This site on mouse interleukin-20 poses a problem of mixed chemistry. Leucine and isoleucine side chains lie on a largely helical surface among lysines, serines and other polar residues, so a binder has to cover the greasy patches while compensating any polar groups it takes out of water.

Target sequence: LKTLHLGSCVITANLQAIQKEFSEIRDSVQAEDTNIDIRILRTTESLKDIKSLDRCCFLRHLVRFYLDRVFKVYQTPDHHTLRKISSLANSFLIIKKDLSVCHSHMACHCGEEAMEKYNQILSHFIELELQAAVVKALGELGILLRWMEEML

Starting minibinder, 78 residues: NKLEKKIKSVYKNLLDFEEEDIDLMFFLAKKATSDSKKDLILYFYDTFKKPVPRSPGSPSDENLAAAAEFLEGLVRSL

This is the structural model for those sequences.
């Protein structure tokens, strides 16, 4: 049982399973990334650096970002990788649903800090060509998973 | 597609997903299975079978049991 504490929002996720599935495609996806000196997920070192009231909102935006801008868009002829991306996306959709419950219960405050840090990530993403940005963001998923693990 | 509509109905009505999210789920599943009916059934059965801890968005035990019975029935029909 893995419980994440995001201020007043408490959700449960199987982070170990998500990390295992990402590990199966990590090396191949990161090998596609030719922009090794750039980082999209660099606005913070940890979710703990964000005010506890804003953590739910920040994570909710990042989960939606990975679903809509990364998992949905990534293209590969490799059937195995497509299977793992689909599975990761399903796990993120469960997390999205849980965060939406927190949001509807007013436990997911979208303060200025959360939005500024998310907008910085989005800015880093859109500065790159779409194909390159998607590959890089997917390769960086381990950073997000580490941030989530730190909230256990 | 009658199979797709049935599975989507389970996700919406028993598992409480939004239609937008269900559409994304199927978009990716069809790519991952090359839109094969048998592979889609097995894919969604395997996805449903993965252990998921209870959380604020979790469906009721009754709805989970109903979804399981439906998906198991699809697998048996293969």
């Amino acid at each position: 049982l893995k419980t994440l504490h995001l201020g007043s929002c408490v959700i449960t996720a199987n982070l170990q399973a998500i990390q295992k599935e990402f590990s199966e495609i990590r090396d191949s996806v990161q090998a596609e990334d030719t922009n090794i000196d750039i980082r999209i997920l660099r606005t913070t070192e940890s979710l703990k650096d964000i005010k506890s009231l804003d953590r739910c909102c920040f994570l909710r935006h990042l989960v939606r970002f990975y679903l809509d801008r990364v998992f949905k868009v990534y293209q590969t002829p490799d059937h195995h990788t497509l299977r793992k991306i689909s599975s990761l996306a399903n796990s993120f959709l469960i997390i999205k649903k849980d965060l939406s419950v927190c949001h509807s219960h007013m436990a997911c405050h979208c303060g200025e800090e959360a939005m500024e840090k998310y907008n910085q990530i989005l800015s880093h993403f859109i500065e790159l060509e779409l194909q390159a940005a998607v590959v890089k963001a997917l390769g960086e998923l381990g950073i997000l998973l580490r941030w989530m693990e730190e909230m256990l | 597609n009658k199979l797709e509509k049935k599975i989507k109905s389970v996700y919406k009505n028993l598992l409480d997903f939004e239609e937008e999210d269900i559409d994304l789920m199927f978009f990716l599943a069809k790519k991952a299975t090359s839109d094969s009916k048998k592979d889609l059934i097995l894919y969604f059965y395997d996805t449903f079978k993965k252990p998921v801890p209870r959380s604020p968005g979790s469906p009721s035990d009754e709805n989970l049991a109903a979804a399981a019975e439906f998906l198991e029935g699809l697998v048996r029909s293969l």

All structures here are predictions, and the binding outcomes are computed from them rather than measured. Residues belong to the binder unless marked as the target's, and the starting design is the first lead.

## Trial 1: Positions 28, 53 and 59

L28S+P53Q+P59W is predicted to destabilize the complex severely. In the current lead, L28 on helix 2 rests against target F71 and S86, P53 meets target L1 and T12, and loop residue P59 grazes target K97. The variant cannot be placed reliably. Losing the leucine's hydrophobic bulk is a plausible cause, but the three mutations cannot be separated.

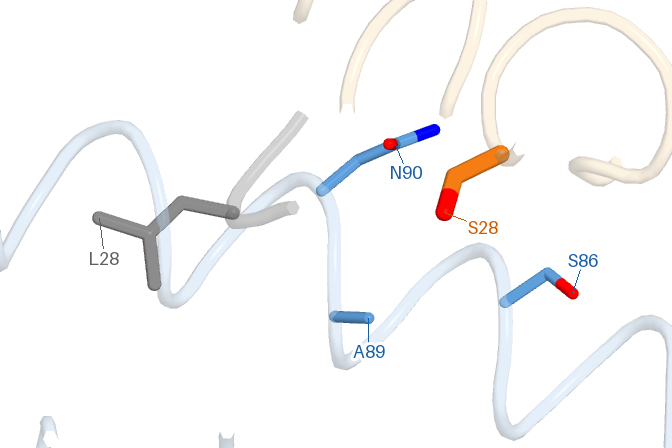
L28S near target S86, A89 and N90, with the old binder overlaid on the new pose (old side chain gray, new orange, target residues blue). In every panel, a dashed line is a polar contact in that particular model; the text follows the consensus of the predictions, so the two can differ.

## Trial 2: Threonine at 54

R54T leaves predicted binding essentially unchanged and is not kept. This helix 3 position hydrogen-bonds to target T12 through its backbone with either residue, which probably explains why the arginine is dispensable.

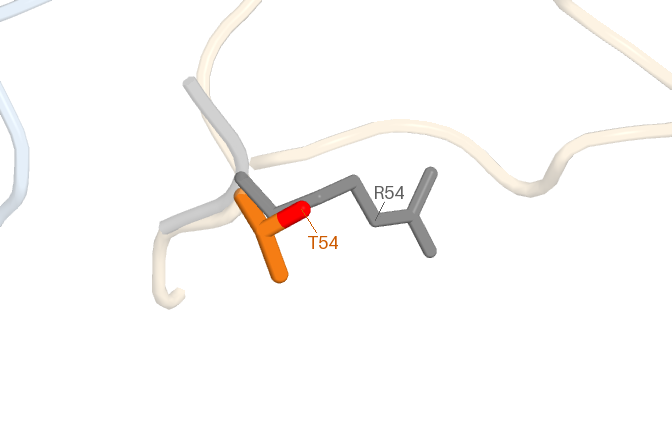
R54T, with no target residue near enough to draw.

## Trial 3: Positions 17 and 24

F17E+L24Y is predicted to bind about as tightly as the current lead, which stays. Loop residue F17 covers target L93, I94 and K97, whereas glutamate only brushes the lysine. On helix 2, Y24 retains contact with target L67 and K72, reaches target A89 and L93, and hydrogen-bonds to the backbone of target L67. Gain and loss may cancel.

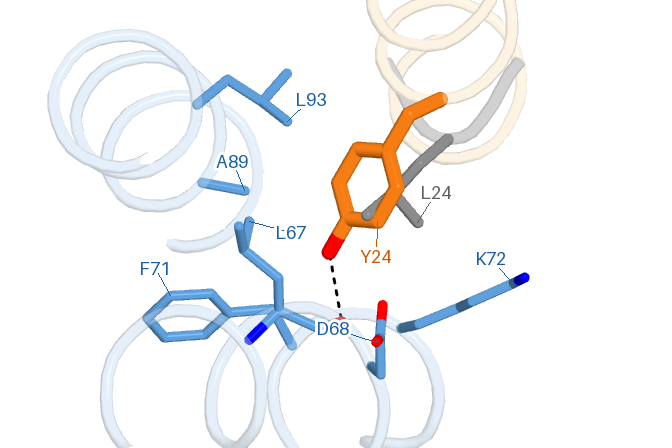
L24Y among target L67, D68, F71, K72, A89 and L93.

## Trial 4: Positions 17, 24 and 32

With F17W+L24Y+A32S, predicted stability hardly moves, and nothing is carried forward. W17 covers the same residues as phenylalanine, and Y24 again bonds to the target backbone. S32 keeps its own backbone bond to target H79 but loses alanine's contact with target L82. The binder shifts, apparently accommodating the larger rings without net benefit.

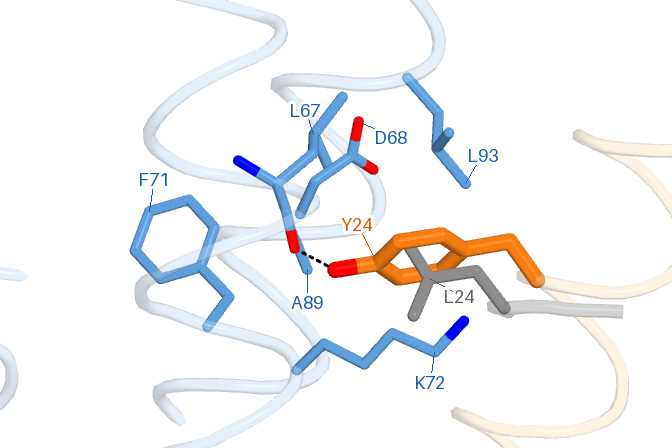
L24Y in this variant, beside target L67, F71, K72 and L93.

## Trial 5: Two loop positions

D16G+S34L is predicted to bind far more tightly and becomes the current lead. S34 has no consistent partner, but leucine lies against target R83, plausibly along the arginine's aliphatic stem. Nearby, K31 adds a bond to the backbone of target K72 and contact with target L82. Position 16 only skims target K97 either way, though glycine may relax the loop. Neither mutation can take sole credit.

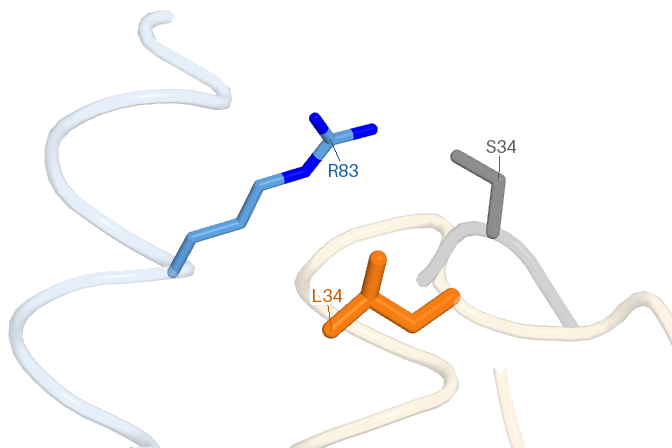
S34L beside target R83, with the old binder overlaid on the new pose.

## Trial 6: Phenylalanine at 24

L24F makes no appreciable difference to predicted binding, so leucine stays. Both side chains touch target L67, K72 and L93, suggesting that leucine already covers this patch adequately.

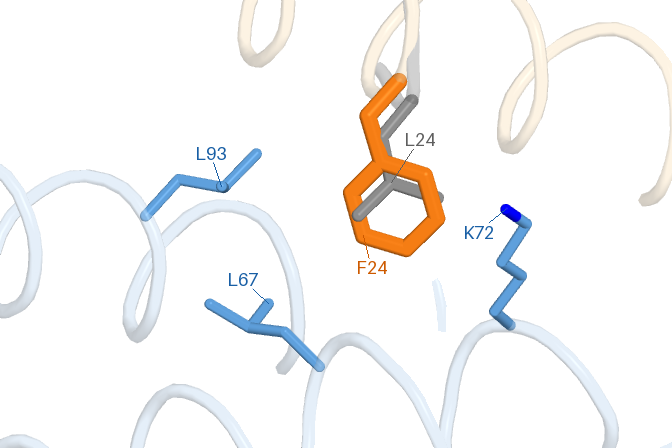
L24F against target L67, K72 and L93.

## Trial 7: Positions 16 and 31

G16W+K31V is predicted to bind much more weakly than the current lead. K31 reaches from helix 2 to the backbone of target K72 and Y74, where carbonyl oxygens suit its ammonium group. Valine still touches target L82 but cannot donate those bonds. W16 gains a backbone bond to target K97, and the pose moves. The missing lysine is a likely cause, although tryptophan may contribute.

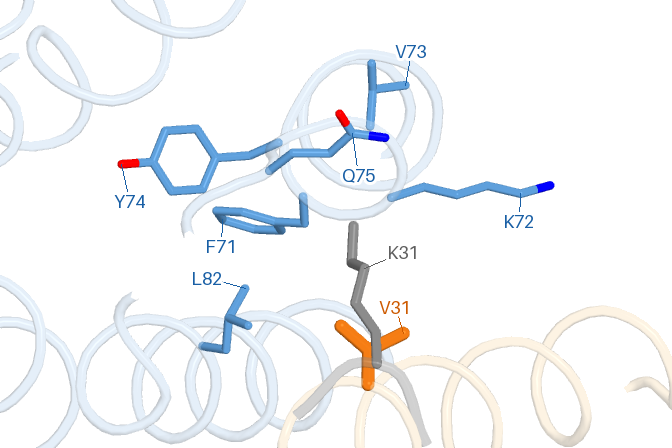
K31V near target F71, K72, V73, Y74, Q75 and L82.

## Trial 8: Positions 31 and 56

K31E+P56Y is predicted to destabilize the complex greatly. Glutamate cannot donate to carbonyls either, and makes only glancing contact with target H79 and L82. On helix 3, P56 nestles among target V10, I11, D98, V101 and C102, while tyrosine trades these for target H105. Either loss could matter, though both K31 replacements now accompany a large setback.

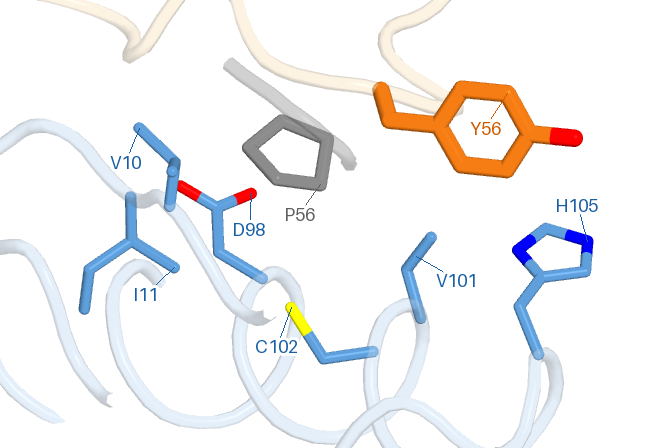
P56Y with target V10, I11, D98, V101, C102 and H105.

## Trial 9: Arginine at 50

K50R preserves the charge, yet is predicted to bind more weakly. Both residues hydrogen-bond from helix 3 to target S87 and S91 and touch target I94. Arginine gives up contact with target N90, however, and S55 loses its bond to target D98. The broader guanidinium may fit this polar spot only by disturbing other contacts.

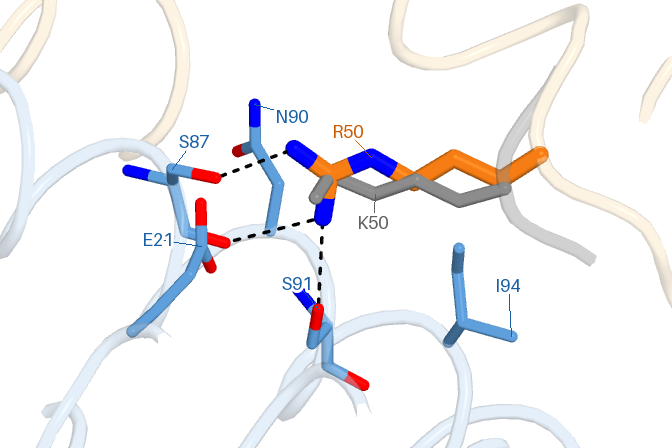
K50R among target E21, S87, N90, S91 and I94.

## Trial 10: Arginine at 52

V52R is predicted to destabilize the complex. Valine on helix 3 sits against target L1 and T12, whereas arginine leaves both and scarcely reaches target I94. A compact nonpolar side chain seems better suited here than a long charged one.

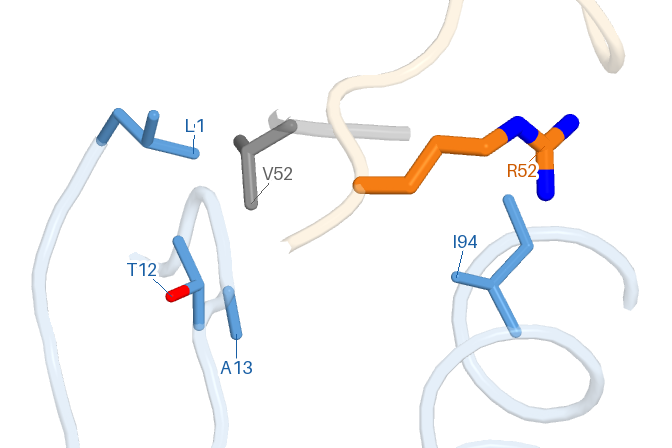
V52R near target L1, T12, A13 and I94.

## Trial 11: Positions 33, 51 and 53

For T33G+P51F+P53E, predicted binding is level with the current lead, which is retained. F51 extends proline's contact with target I94 to target K97. Position 53, unengaged in this lead, now touches target L1 and hydrogen-bonds to target N14. Glycine, meanwhile, forfeits the bond from loop residue T33 to target R83 and most of its contact with target H79, perhaps offsetting those gains.

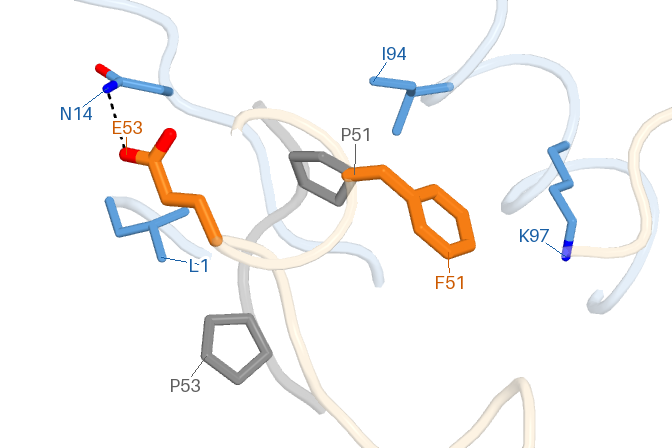
P51F and P53E with target L1, N14, I94 and K97.

## Trial 12: Glutamine at 15

L15Q is predicted to bind far more weakly. The backbone bond from this helix 1 residue to target K97 disappears, and glutamine meets target V101 instead. The binder shifts, and F17 leaves target L93 and I94. Leucine's side chain may therefore help hold the adjoining loop in position.

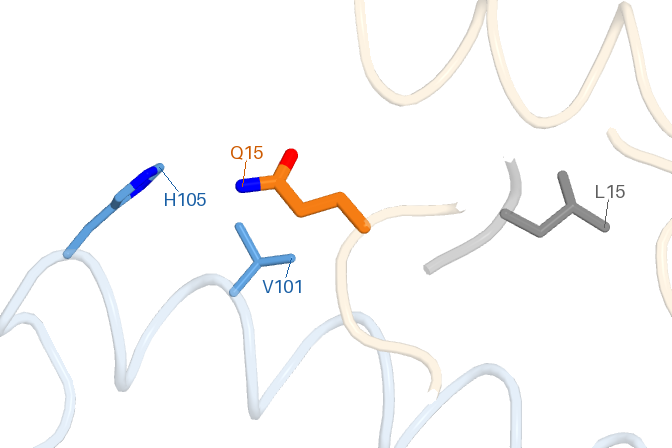
L15Q near target V101 and H105, with the old binder overlaid on the new pose.

## Trial 13: Positions 51, 53 and 54

P51F+P53E+R54T is predicted to stabilize the complex slightly, and all three mutations are carried forward. F51 and E53 repeat their trial 11 contacts, while T54 settles against target T12 and A13, where this lead's arginine has no regular partner. The small advantage could reflect keeping T33, adding T54, or both; R54T alone is neutral in the starting design.

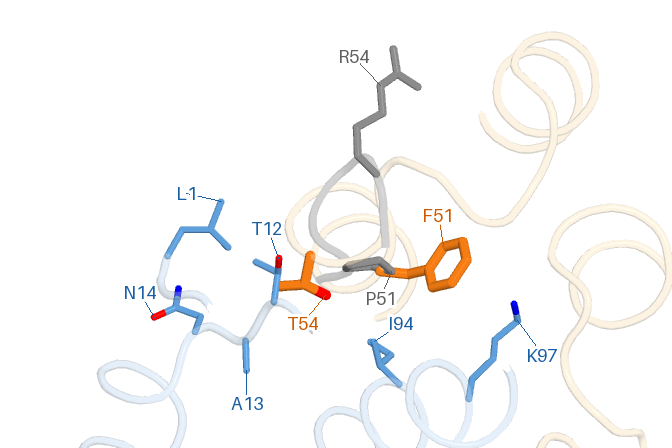
R54T and P51F with target T12, A13, I94 and K97, the old binder overlaid on the new pose.

## Trial 14: Valine at 59

P59V is predicted to bind more tightly and becomes the current lead. The loop proline makes no lasting contact, valine merely grazes target K97, and E53 adds packing against target N14. These modest changes do not really explain the gain; freeing the backbone from proline's ring is one possibility.

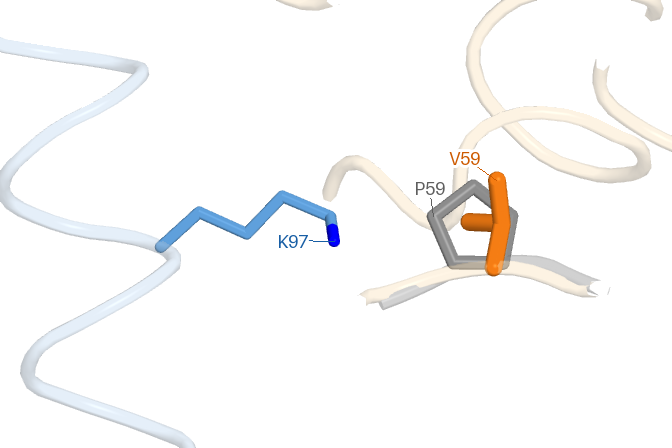
P59V beside target K97.

## Trial 15: Positions 43, 53 and 71

Y43W+E53S+L71F is predicted to leave stability about where it is, and is not adopted. On helix 3, tryptophan exchanges tyrosine's hydrogen bond to target N90 for one to target S86. S53 loses contact with target N14, and position 71 on helix 4 stays off the interface. This stretch seems to tolerate some rearrangement of polar contacts.

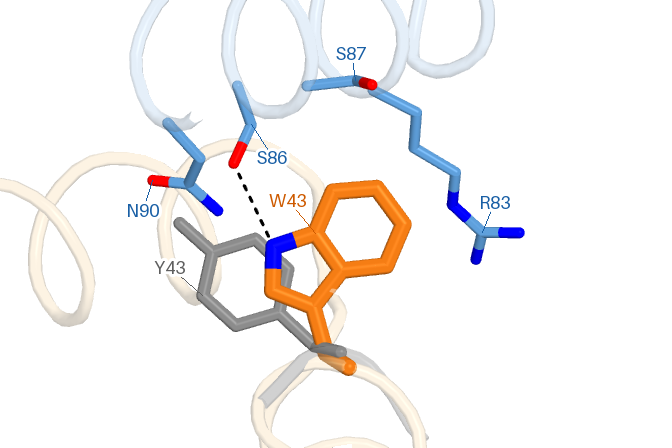
Y43W with target R83, S86, S87 and N90.

## Trial 16: Positions 16, 43 and 47

G16W+Y43L+T47Q is predicted to destabilize the complex sharply. In the current lead, Y43 and T47 both touch and hydrogen-bond to target N90. Leucine cannot make such a bond, and glutamine may be too long, but the variant has no dependable pose to inspect. G16W, shared with trial 7, is also a suspect.

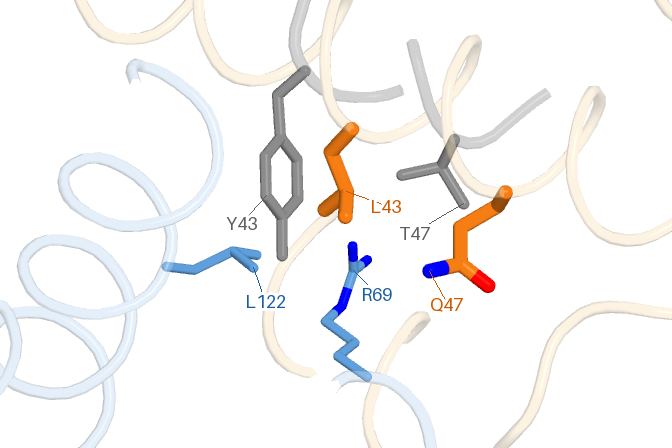
Y43L and T47Q near target R69 and L122, with the old binder overlaid on the new pose.

## What the predictions favor

The best design comes from trial 14. It carries D16G+S34L+P51F+P53E+R54T+P59V, has a confidently modelled interface, and is predicted to bind far more tightly than the start.

Final sequence: NKLEKKIKSVYKNLLGFEEEDIDLMFFLAKKATLDSKKDLILYFYDTFKKFVETSPGSVSDENLAAAAEFLEGLVRSL

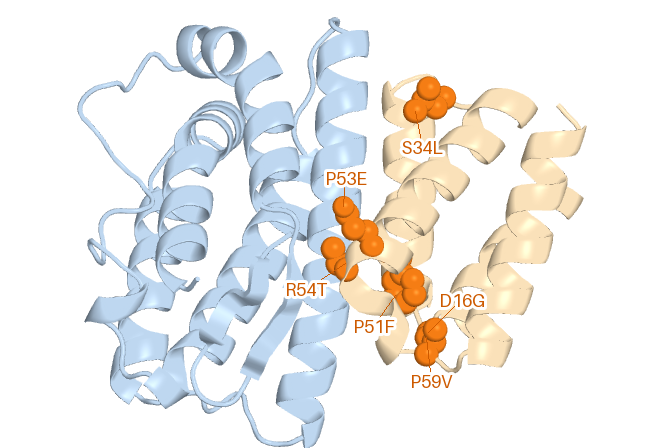
The final complex, target pale blue and binder pale orange, with side chains changed from the start as orange spheres.

The predictions favor hydrophobic cover flanked by well-placed polar groups. F17, L24, M25 and F51 cover the region around target L93 and I94, and L28 lies against target S86. Around them, K31 donates bonds to the target backbone, D21 pairs with target K96, Y43 and T47 engage target N90, and K50 meets target E21, S87 and S91. In the loops, the favored choices are glycine at 16 together with leucine at 34, and valine at 59.

Position 24 accepts aromatic rings without clear benefit. The single mutations to avoid are L15Q, K50R and V52R. On the less direct evidence of combined mutations, the predictions also discourage replacing K31, shrinking L28, placing bulky aromatics at 16 or 56, and disrupting the Y43 and T47 pair.